# Side-chain replacements in a nanobody directed at an ArsR family regulator

The target was an ArsR family transcriptional regulator from Methanomicrobiales, and the sequence used may represent a single domain. Its site comprised helical surface, adjoining strands and a loop. The binder was a 124-residue nanobody, and both chains are numbered sequentially rather than by an antibody scheme.

Target sequence: MRERLRRINLQRQMLTLITSKPGCTLQELFETYSESHRSWEIRYHLQWLVRHGVVALRPGPRAIHCYPTGKRLAC

Starting nanobody: QVQLVESGGSLVQPGGSLRLSCAASGRSVIIFNMGWFRQAPGKEREFVAAIGIGDGETNYADSAKGRFTLSRDNTKNTVYLQMNSLKPDDTAVYYCAASRSLLIGYSPSDYDYWGQGTQVTVSS

Computed backbone of the complex, before any changes:
């Protein structure tokens, strides 16, 4: 129960961050949540957001940048 | 689409070292999880090492831990597998692989793109 709620909160937090800071790097995103979540959790939820079209990743010269697409999270 | 080309495989003596390279073209390596697999004659392709997008987390098979180092050079669009303390059991064709998934995969079915392989032979 708490673990399911924690996962939902991470996805919403990540989307909120990306929406408030379009073009933030993958590294910034991992650094923001690395103290509270493991790498695989961050990867899982980011992959989910990308696969469902909620977040877009754009490669730059030295980093990948994250952008919101405007699509909202489903429950 | 991404094309992967491995190089650096050769014949070496036990205890020797090799560095394998996997050059990517068509797409940047920074948008994939990248892995190395190997296949000995008569055996299935097995996981060796992977490096994760984002934080660069590395994961190694038990047989590789402490001897192999996976790294990524984004400016050359290349990943490397540094292999030290090589043993005859390390003899295999080594394959570079890339996955569009952000999750780190340990099975060949977890990877979408593959190179042609490079032969590593460890014998006296």
């Amino acid at each position: 129960m708490r673990e399911r709620l924690r996962r939902i909160n991470l996805q919403r937090q990540m989307l909120t961050l990306i929406t408030s800071k379009p073009g933030c790097t993958l590294q910034e995103l991992f650094e923001t949540y690395s103290e509270s979540h493991r790498s695989w959790e961050i990867r899982y939820h980011l992959q989910w957001l990308v696969r469902h079209g909620v977040v877009a990743l754009r490669p730059g010269p030295r980093a990948i940048h994250c952008y919101p697409t405007g699509k909202r999270l489903a429950c | 689409q991404v094309q992967l080309v491995e190089s650096g495989g050769s014949l070496v003596q036990p205890g020797g070292s090799l560095r394998l390279s996997c050059a990517a073209s068509g797409r940047s390596v920074i948008i994939f999880n990248m892995g190395w697999f190997r296949q000995a004659p008569g055996k299935e392709r097995e996981f060796v090492a992977a490096i994760g997008i984002g934080d660069g987390e590395t994961n190694y098979a038990d047989s590789a831990k402490g001897r192999f180092t996976l790294s990524r050079d984004n400016t050359k669009n290349t990943v490397y597998l540094q292999m030290n303390s090589l043993k005859p059991d390390d003899t295999a064709v080594y394959y570079c692989a890339a996955s569009r998934s952000l999750l780190i995969g340990y099975s060949p079915s977890d990877y979408d793109y593959w190179g042609q392989g490079t032969q590593v032979t460890v014998s006296s």

All structures and binding changes were computed from predicted interfaces, and none was measured.

In the starting model, the binder's CDR1 met target I64, its CDR2 reached target L26, F30, S39, R43 and I64, and its CDR3 lay against target R43, L46 and Q47. Each step applied replacements to the working design, the best obtained up to that point, and was judged against it.

## Step 1: G56W/L102D

Binder G56, in CDR2, grazed target R43, while L102, in CDR3, packed against target L46 and Q47. According to the model, G56W/L102D probably impaired recognition of the target, and it was set aside. No reliable pose emerged. Either the bulk of tryptophan or a charge beside nonpolar L46 could have been responsible.

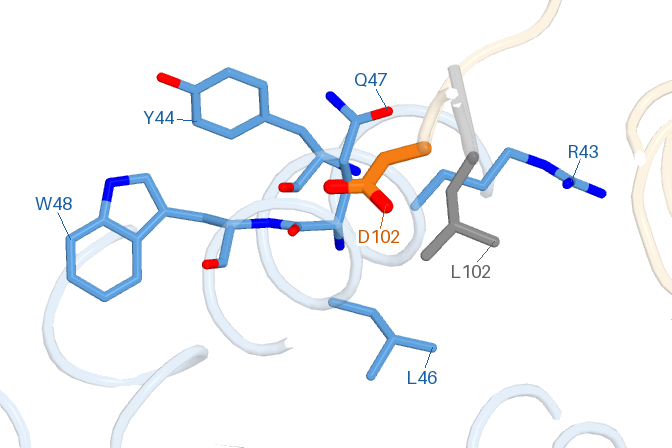
L102D, overlaid on the earlier pose near target R43, L46 and Q47, with the old side chain gray, the new one orange and target residues blue. The close-ups each come from a single predicted structure, whose polar contacts are dashed; the text counts only contacts that most of the models share.

## Step 2: V29T

Binder V29, in CDR1, had no consistent contact with the target. The predicted affinity of V29T showed no real departure from the working design, which was retained. Threonine likewise found no steady partner, although the pose shifted. Binder I30 and F32 gained packing while I31 and I53 lost contacts, changes that may have offset one another.

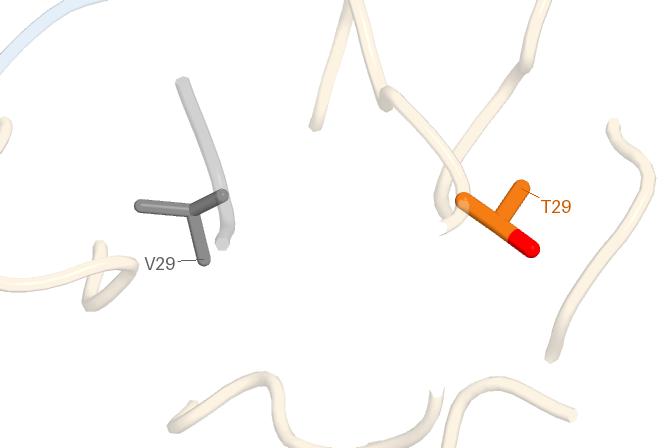
V29T, with the old binder overlaid on the new pose and no target residue near enough to draw.

## Step 3: G52R

Binder G52, in CDR2, lay at the edge of contact with target R43. With G52R present, the binder's hold was expected to loosen, and glycine stayed. The variant could not be placed with confidence. A long cationic side chain may have both crowded and repelled the target arginine.

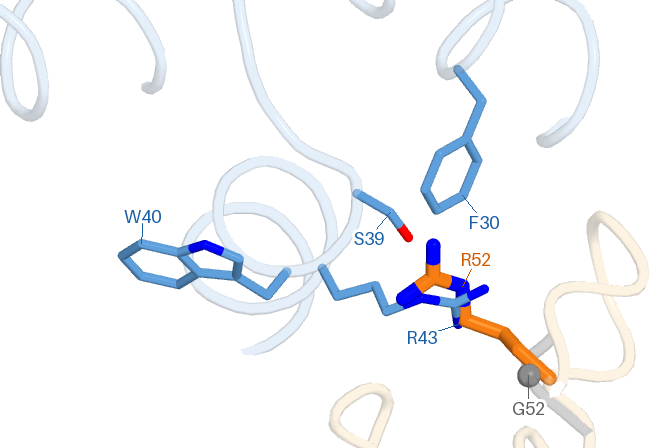
G52R, overlaid on the earlier pose near target F30, S39, W40 and R43.

## Step 4: D55L/L102T

Binder D55, in CDR2, packed against target F30, hydrogen-bonded to S39 and formed a salt bridge with R43; binder L102 rested on target L46 and Q47. When D55L/L102T was introduced, predicted affinity fell, and the pair was discarded. No dependable pose was found. Leucine cannot reproduce aspartate's polar bonds, and threonine offers less nonpolar surface than leucine, so either replacement may have contributed.

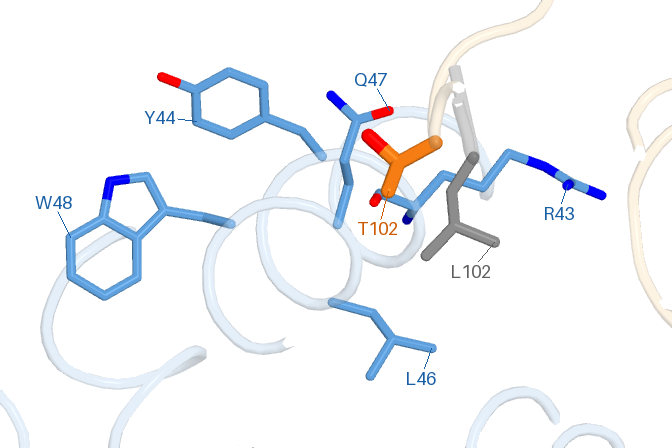
L102T, overlaid on the earlier pose near target R43, L46 and Q47.

## Step 5: F32I

Binder F32, in CDR1, made no lasting target contact. Variant F32I behaved in the model as an improved binder and became the working design. Isoleucine lightly touched target L26, R43, L57 and I64. Binder I30 gained packing on target L57 and R58, while I31 and I53 each lost a packing contact. The smaller, branched side chain may have let the loop settle against this largely nonpolar patch.

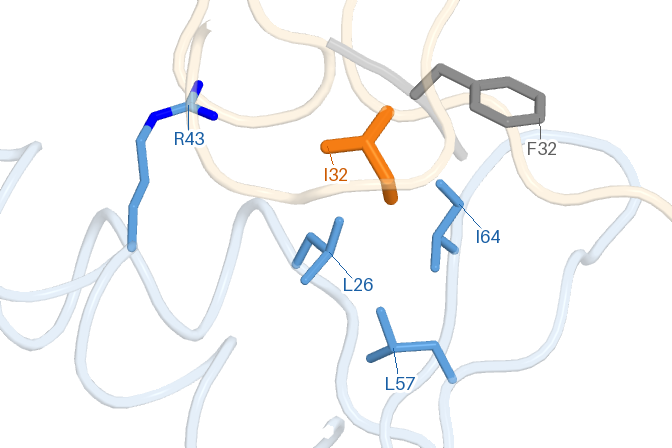
F32I beside target L26, R43, L57 and I64.

## Step 6: I53L/L102S

Binder I53, in CDR2, now only brushed target L26 and R43. Binder L102 packed against target L26, L46 and Q47, with backbone hydrogen bonds to R43 and Q47. By the model's estimate, I53L/L102S severely impaired recognition, and it was rejected. No credible pose remained. Serine's small polar side chain plausibly left the leucine patch uncovered, although I53L was not tested separately.

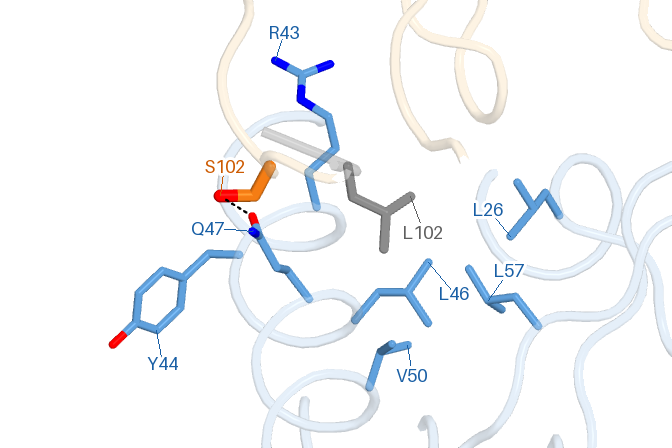
L102S near target L26, R43, L46, Q47 and V50.

## Step 7: G52S/D55E

Binder G52 skirted target R43, and D55 engaged target F30, S39 and R43. Computed affinity for G52S/D55E declined from that of the working design, which stood. Glutamate kept all of aspartate's contacts, and serine added a hydrogen bond to R43. However, binder N33 lost its own bond to R43, and L103 and I104 lost packing. The added bulk may have disturbed the arrangement around the arginine.

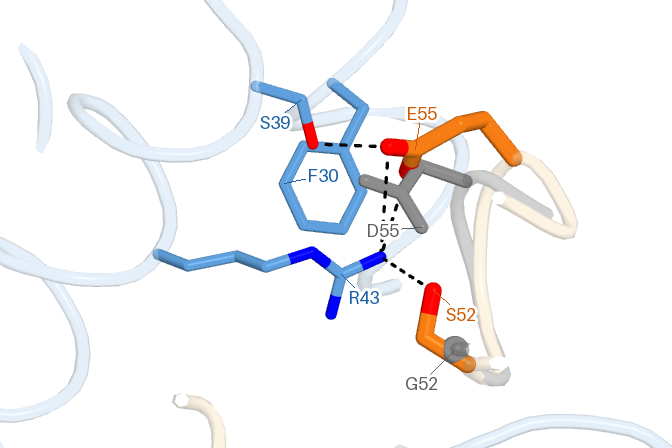
D55E and G52S beside target F30, S39 and R43.

## Step 8: L102Y

Binder L102 lay against target L26, L46 and Q47, its backbone bonded to R43 and Q47. Given L102Y, the binder's hold was predicted to loosen sharply, so leucine remained. The model produced no trustworthy pose, suggesting that a rigid aromatic ring was too large for the space that leucine occupied.

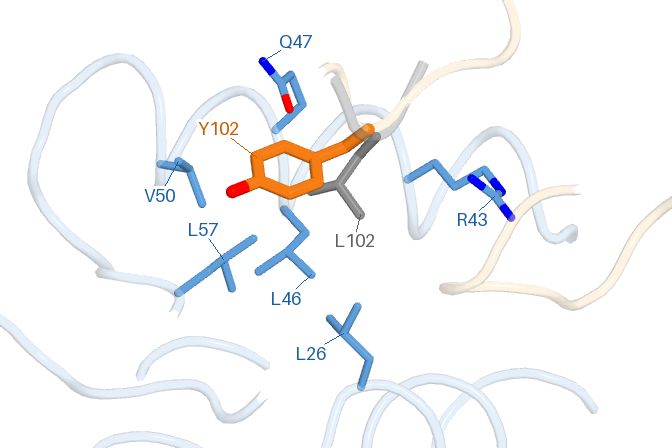
L102Y, overlaid on the earlier pose among target L26, R43, L46, Q47, V50 and L57.

## Step 9: G54Y/L103M

Binder G54, in CDR2, made marginal contact with target L26, Q27 and F30, while L103, in CDR3, packed against target R43, Y44 and Q47. Modification through G54Y/L103M raised the predicted affinity, and both were carried forward.

Tyrosine packed against target L26, F30 and I64, and methionine retained R43 and Y44. Binder S101 gained a hydrogen bond to target Q47, while I30 left target R58. The ring plausibly covered nonpolar surface that glycine had left open, but the two contributions could not be separated.

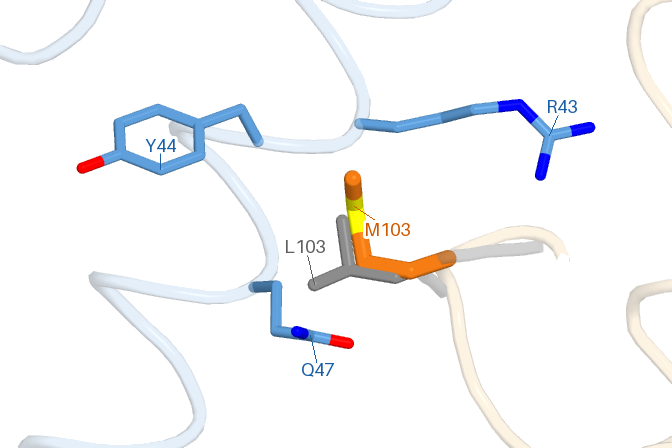
L103M beside target R43, Y44 and Q47.

## Step 10: E57N

Binder E57, in CDR2, now formed a salt bridge with target R43. Variant E57N was modelled as a compromised binder and was not adopted. Asparagine merely packed against target S39. Giving up a charge pair without gaining a hydrogen bond probably accounted for the decline.

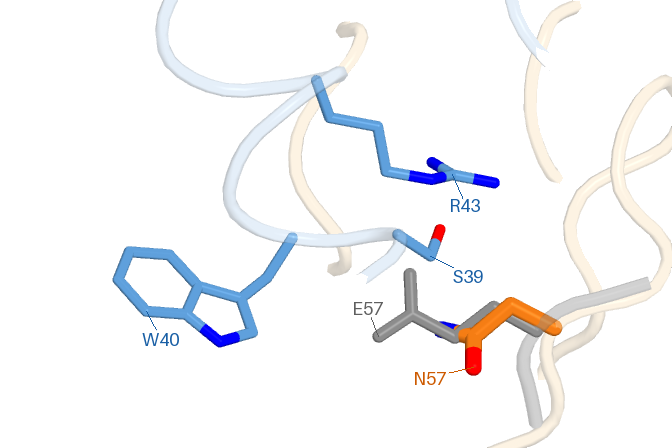
E57N near target S39, W40 and R43.

## Step 11: G52D/L102H

Binder G52 bordered target R43, while L102 bonded to that arginine through its backbone and packed against L46 and Q47. The model indicated that G52D/L102H probably impaired recognition greatly, and neither replacement was kept. No pose could be assigned securely. Despite its complementary charge, aspartate may have lacked room, and histidine's polar ring may have suited the leucine site poorly.

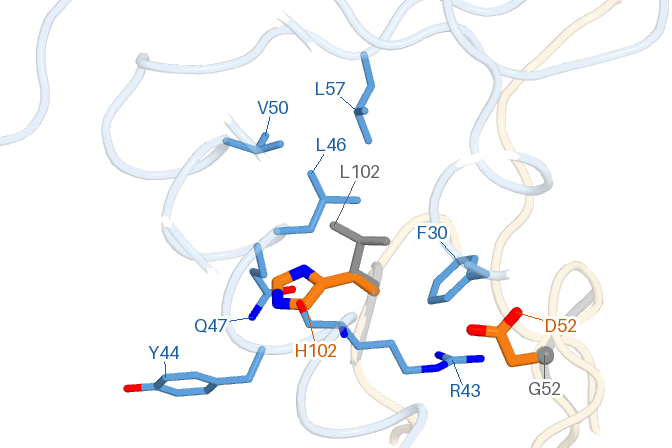
L102H and G52D, overlaid on the earlier pose near target F30, R43, L46 and Q47.

## Step 12: E57D/L102M

Binder E57 paired with target R43, and L102 covered target L46 and Q47. The affinity computed for E57D/L102M fell below that of the working design, which was unchanged. Methionine preserved leucine's contacts and added packing on R43, but aspartate only rested against S39, apparently too short to keep the salt bridge. Hydrogen bonds from binder D55 to target S39 and from binder S101 to target Q47 also disappeared.

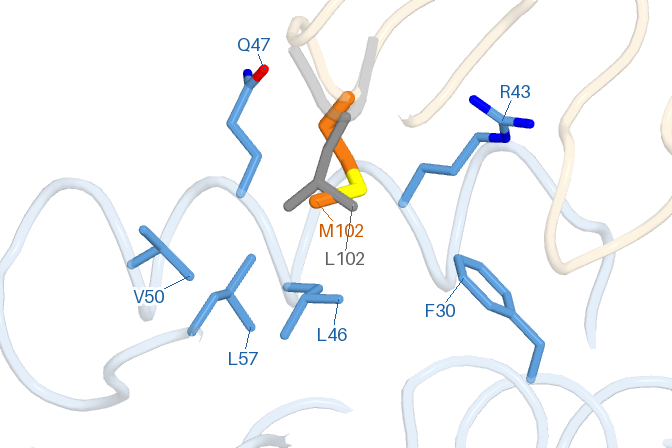
L102M among target R43, L46, Q47, V50 and L57.

## Step 13: I31T

Binder I31, in CDR1, made only faint contact with target I64. With I31T in place, the binder's hold was expected to loosen markedly, and isoleucine was retained. No convincing pose was obtained. So slight a contact did not explain the loss, though isoleucine may have supported the shape of the loop.

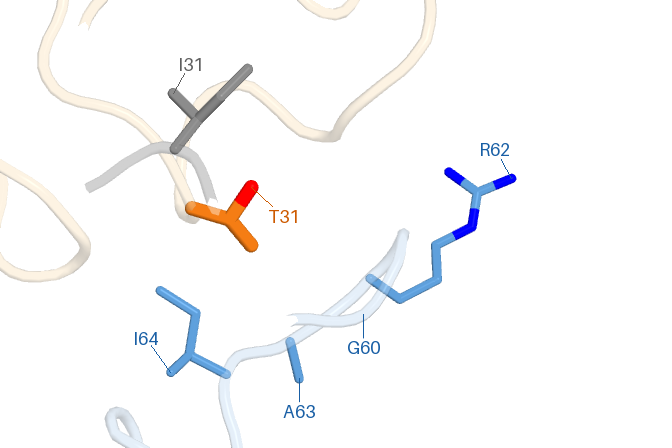
I31T near target G60, R62, A63 and I64.

## Step 14: L102V

Binder L102 packed against target L46 and Q47 and made a backbone hydrogen bond to R43. On introduction of L102V, predicted affinity dropped, and the variant was discarded. Valine kept these contacts and added packing on R43, while binder I32 gained target L26. The contacts alone did not explain the decline; the shorter side chain perhaps filled the site less completely.

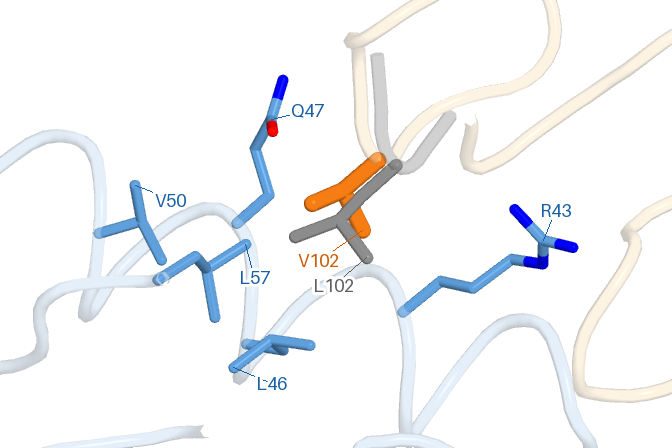
L102V among target R43, L46, Q47, V50 and L57.

## Step 15: E57N/M103I

Binder E57 held its salt bridge to target R43, and M103 lay on target R43 and Y44. Variant E57N/M103I behaved computationally as a weaker binder and was set aside. Asparagine again just packed against S39, while isoleucine contacted Y44 and Q47. Binder L102 gained packing on R43, and S101 lost its bond to Q47. Since E57N had been unfavorable alone, the effect of M103I remained uncertain.

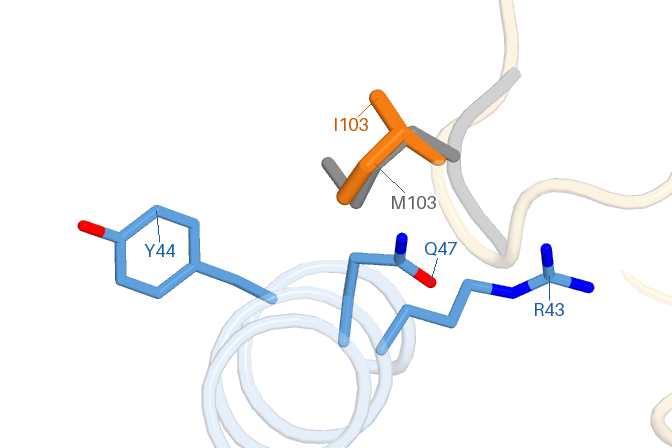
M103I beside target R43, Y44 and Q47.

## Step 16: D55Y

Binder D55 combined packing on target F30 with polar bonds to S39 and R43. In the model, D55Y strongly impaired recognition, so aspartate stayed. Tyrosine packed against F30 and R43 but made neither bond. Binder N33 also lost its bond to R43, and Y54 exchanged target L26 and F30 for A63. Aromatic packing apparently could not substitute for the polar network.

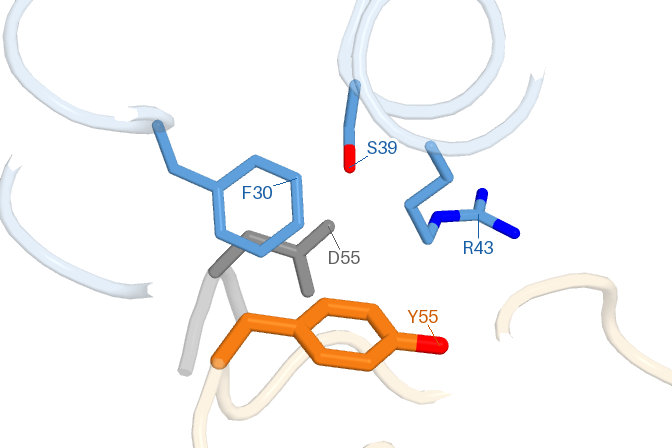
D55Y beside target F30, S39 and R43.

## Step 17: I32V

Binder I32 lightly contacted target L26, R43 and I64. Predicted affinity for I32V showed a decline from the working design, which kept isoleucine. Valine, one carbon smaller, only grazed I64. Together with the earlier phenylalanine, this suggested a preference for an aliphatic side chain of intermediate size.

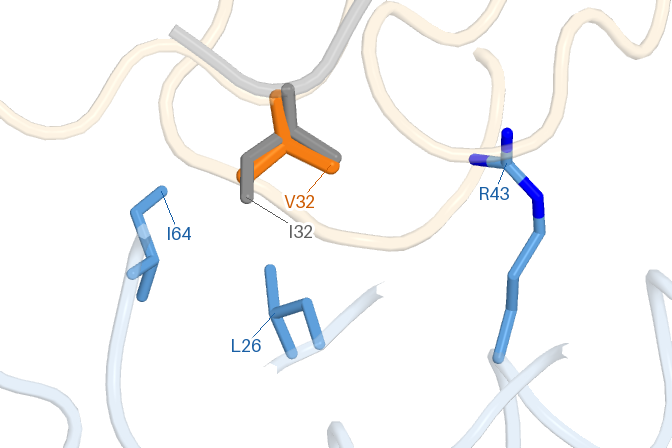
I32V near target L26, R43 and I64.

## Step 18: E57S/L102I

Binder E57 was salt-bridged to target R43, while L102 bonded to R43 through its backbone and packed against L46 and Q47. Provided E57S/L102I was present, the binder's hold was predicted to tighten, and this variant became the working design.

Serine hydrogen-bonded to target S39. Isoleucine kept leucine's contacts and extended its packing to target R43, V50 and L57. Binder V29 and I32 gained packing, whereas I30 lost some and S101 lost its bond to Q47. Broader nonpolar coverage and the new hydrogen bond may have outweighed the lost salt bridge, but neither replacement was isolated.

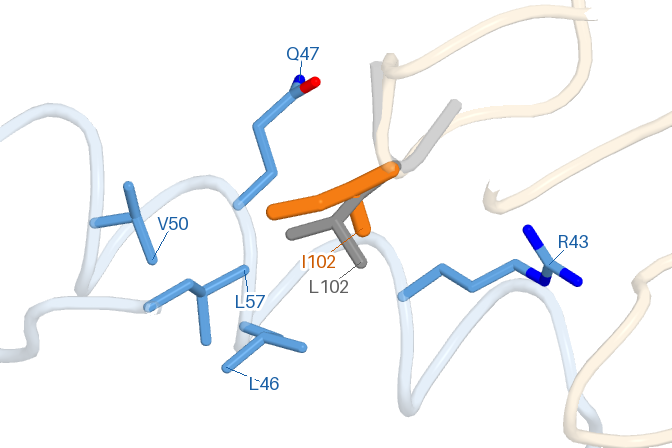
L102I among target R43, L46, Q47, V50 and L57.

## Step 19: S57T/I102L

Binder S57 hydrogen-bonded to target S39, and I102 packed against target R43, L46, Q47, V50 and L57. Through S57T/I102L, computed affinity fell steeply, and the pair was rejected.

Threonine kept the bond to S39 and added packing there. Leucine gained L26 and a backbone bond to Q47 but no longer packed against R43, V50 or L57. Binder I30 and S101 regained contacts, while V29, I32 and M103 each lost one. The altered fit at binder position 102 may have mattered, although threonine's extra methyl group could also have contributed.

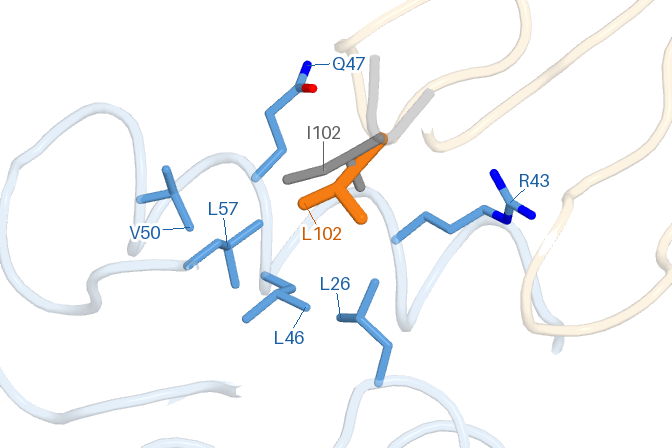
I102L among target L26, R43, L46, Q47, V50 and L57.

## The resulting design

The best design overall arose at step 18 and carried F32I/G54Y/E57S/L102I/L103M. Its predicted binding was far better than that of the starting nanobody, and its interface was modelled with confidence.

Final nanobody: QVQLVESGGSLVQPGGSLRLSCAASGRSVIIINMGWFRQAPGKEREFVAAIGIYDGSTNYADSAKGRFTLSRDNTKNTVYLQMNSLKPDDTAVYYCAASRSIMIGYSPSDYDYWGQGTQVTVSS

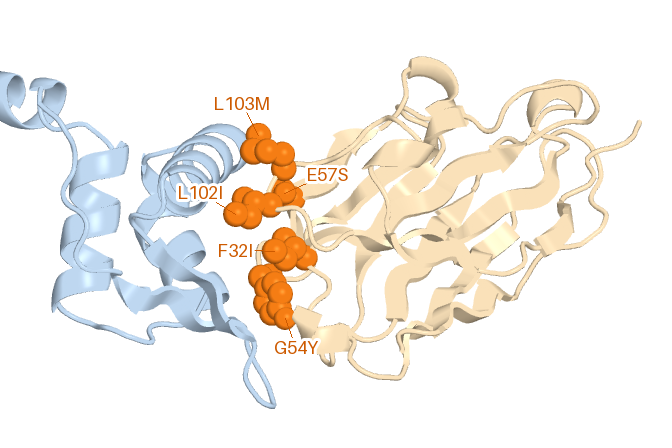
The whole final complex, with the target pale blue, the binder pale orange and side chains differing from the start as orange spheres.

## What the target wants from a binder

The predictions favored a polar network centered on target R43 and flanked by closely fitted nonpolar side chains. Binder D55 supplied a short acidic group for R43 and S39, supported by hydrogen bonds from N33 and the backbone of residue 102 to R43, and from S57 to S39. Binder M103 and I104 packed along the arginine.

On the flanks, the predictions favored isoleucine at binder position 102, reaching target L46, V50 and L57, and at position 32, against target L26 and I64. Tyrosine at binder position 54 covered target L26, Q27, F30 and I64. The preferences at binder positions 54, 57, 102 and 103 rested on paired replacements. At the periphery, binder V29 and I30 met the target loop around P59, and framework K76 hydrogen-bonded to target Q27.

The predictions argued against replacing binder G52 or D55, making position 31 polar, shortening position 32, using asparagine at position 57, or placing a small, polar or aromatic residue at position 102, although several of these changes were tested only in pairs.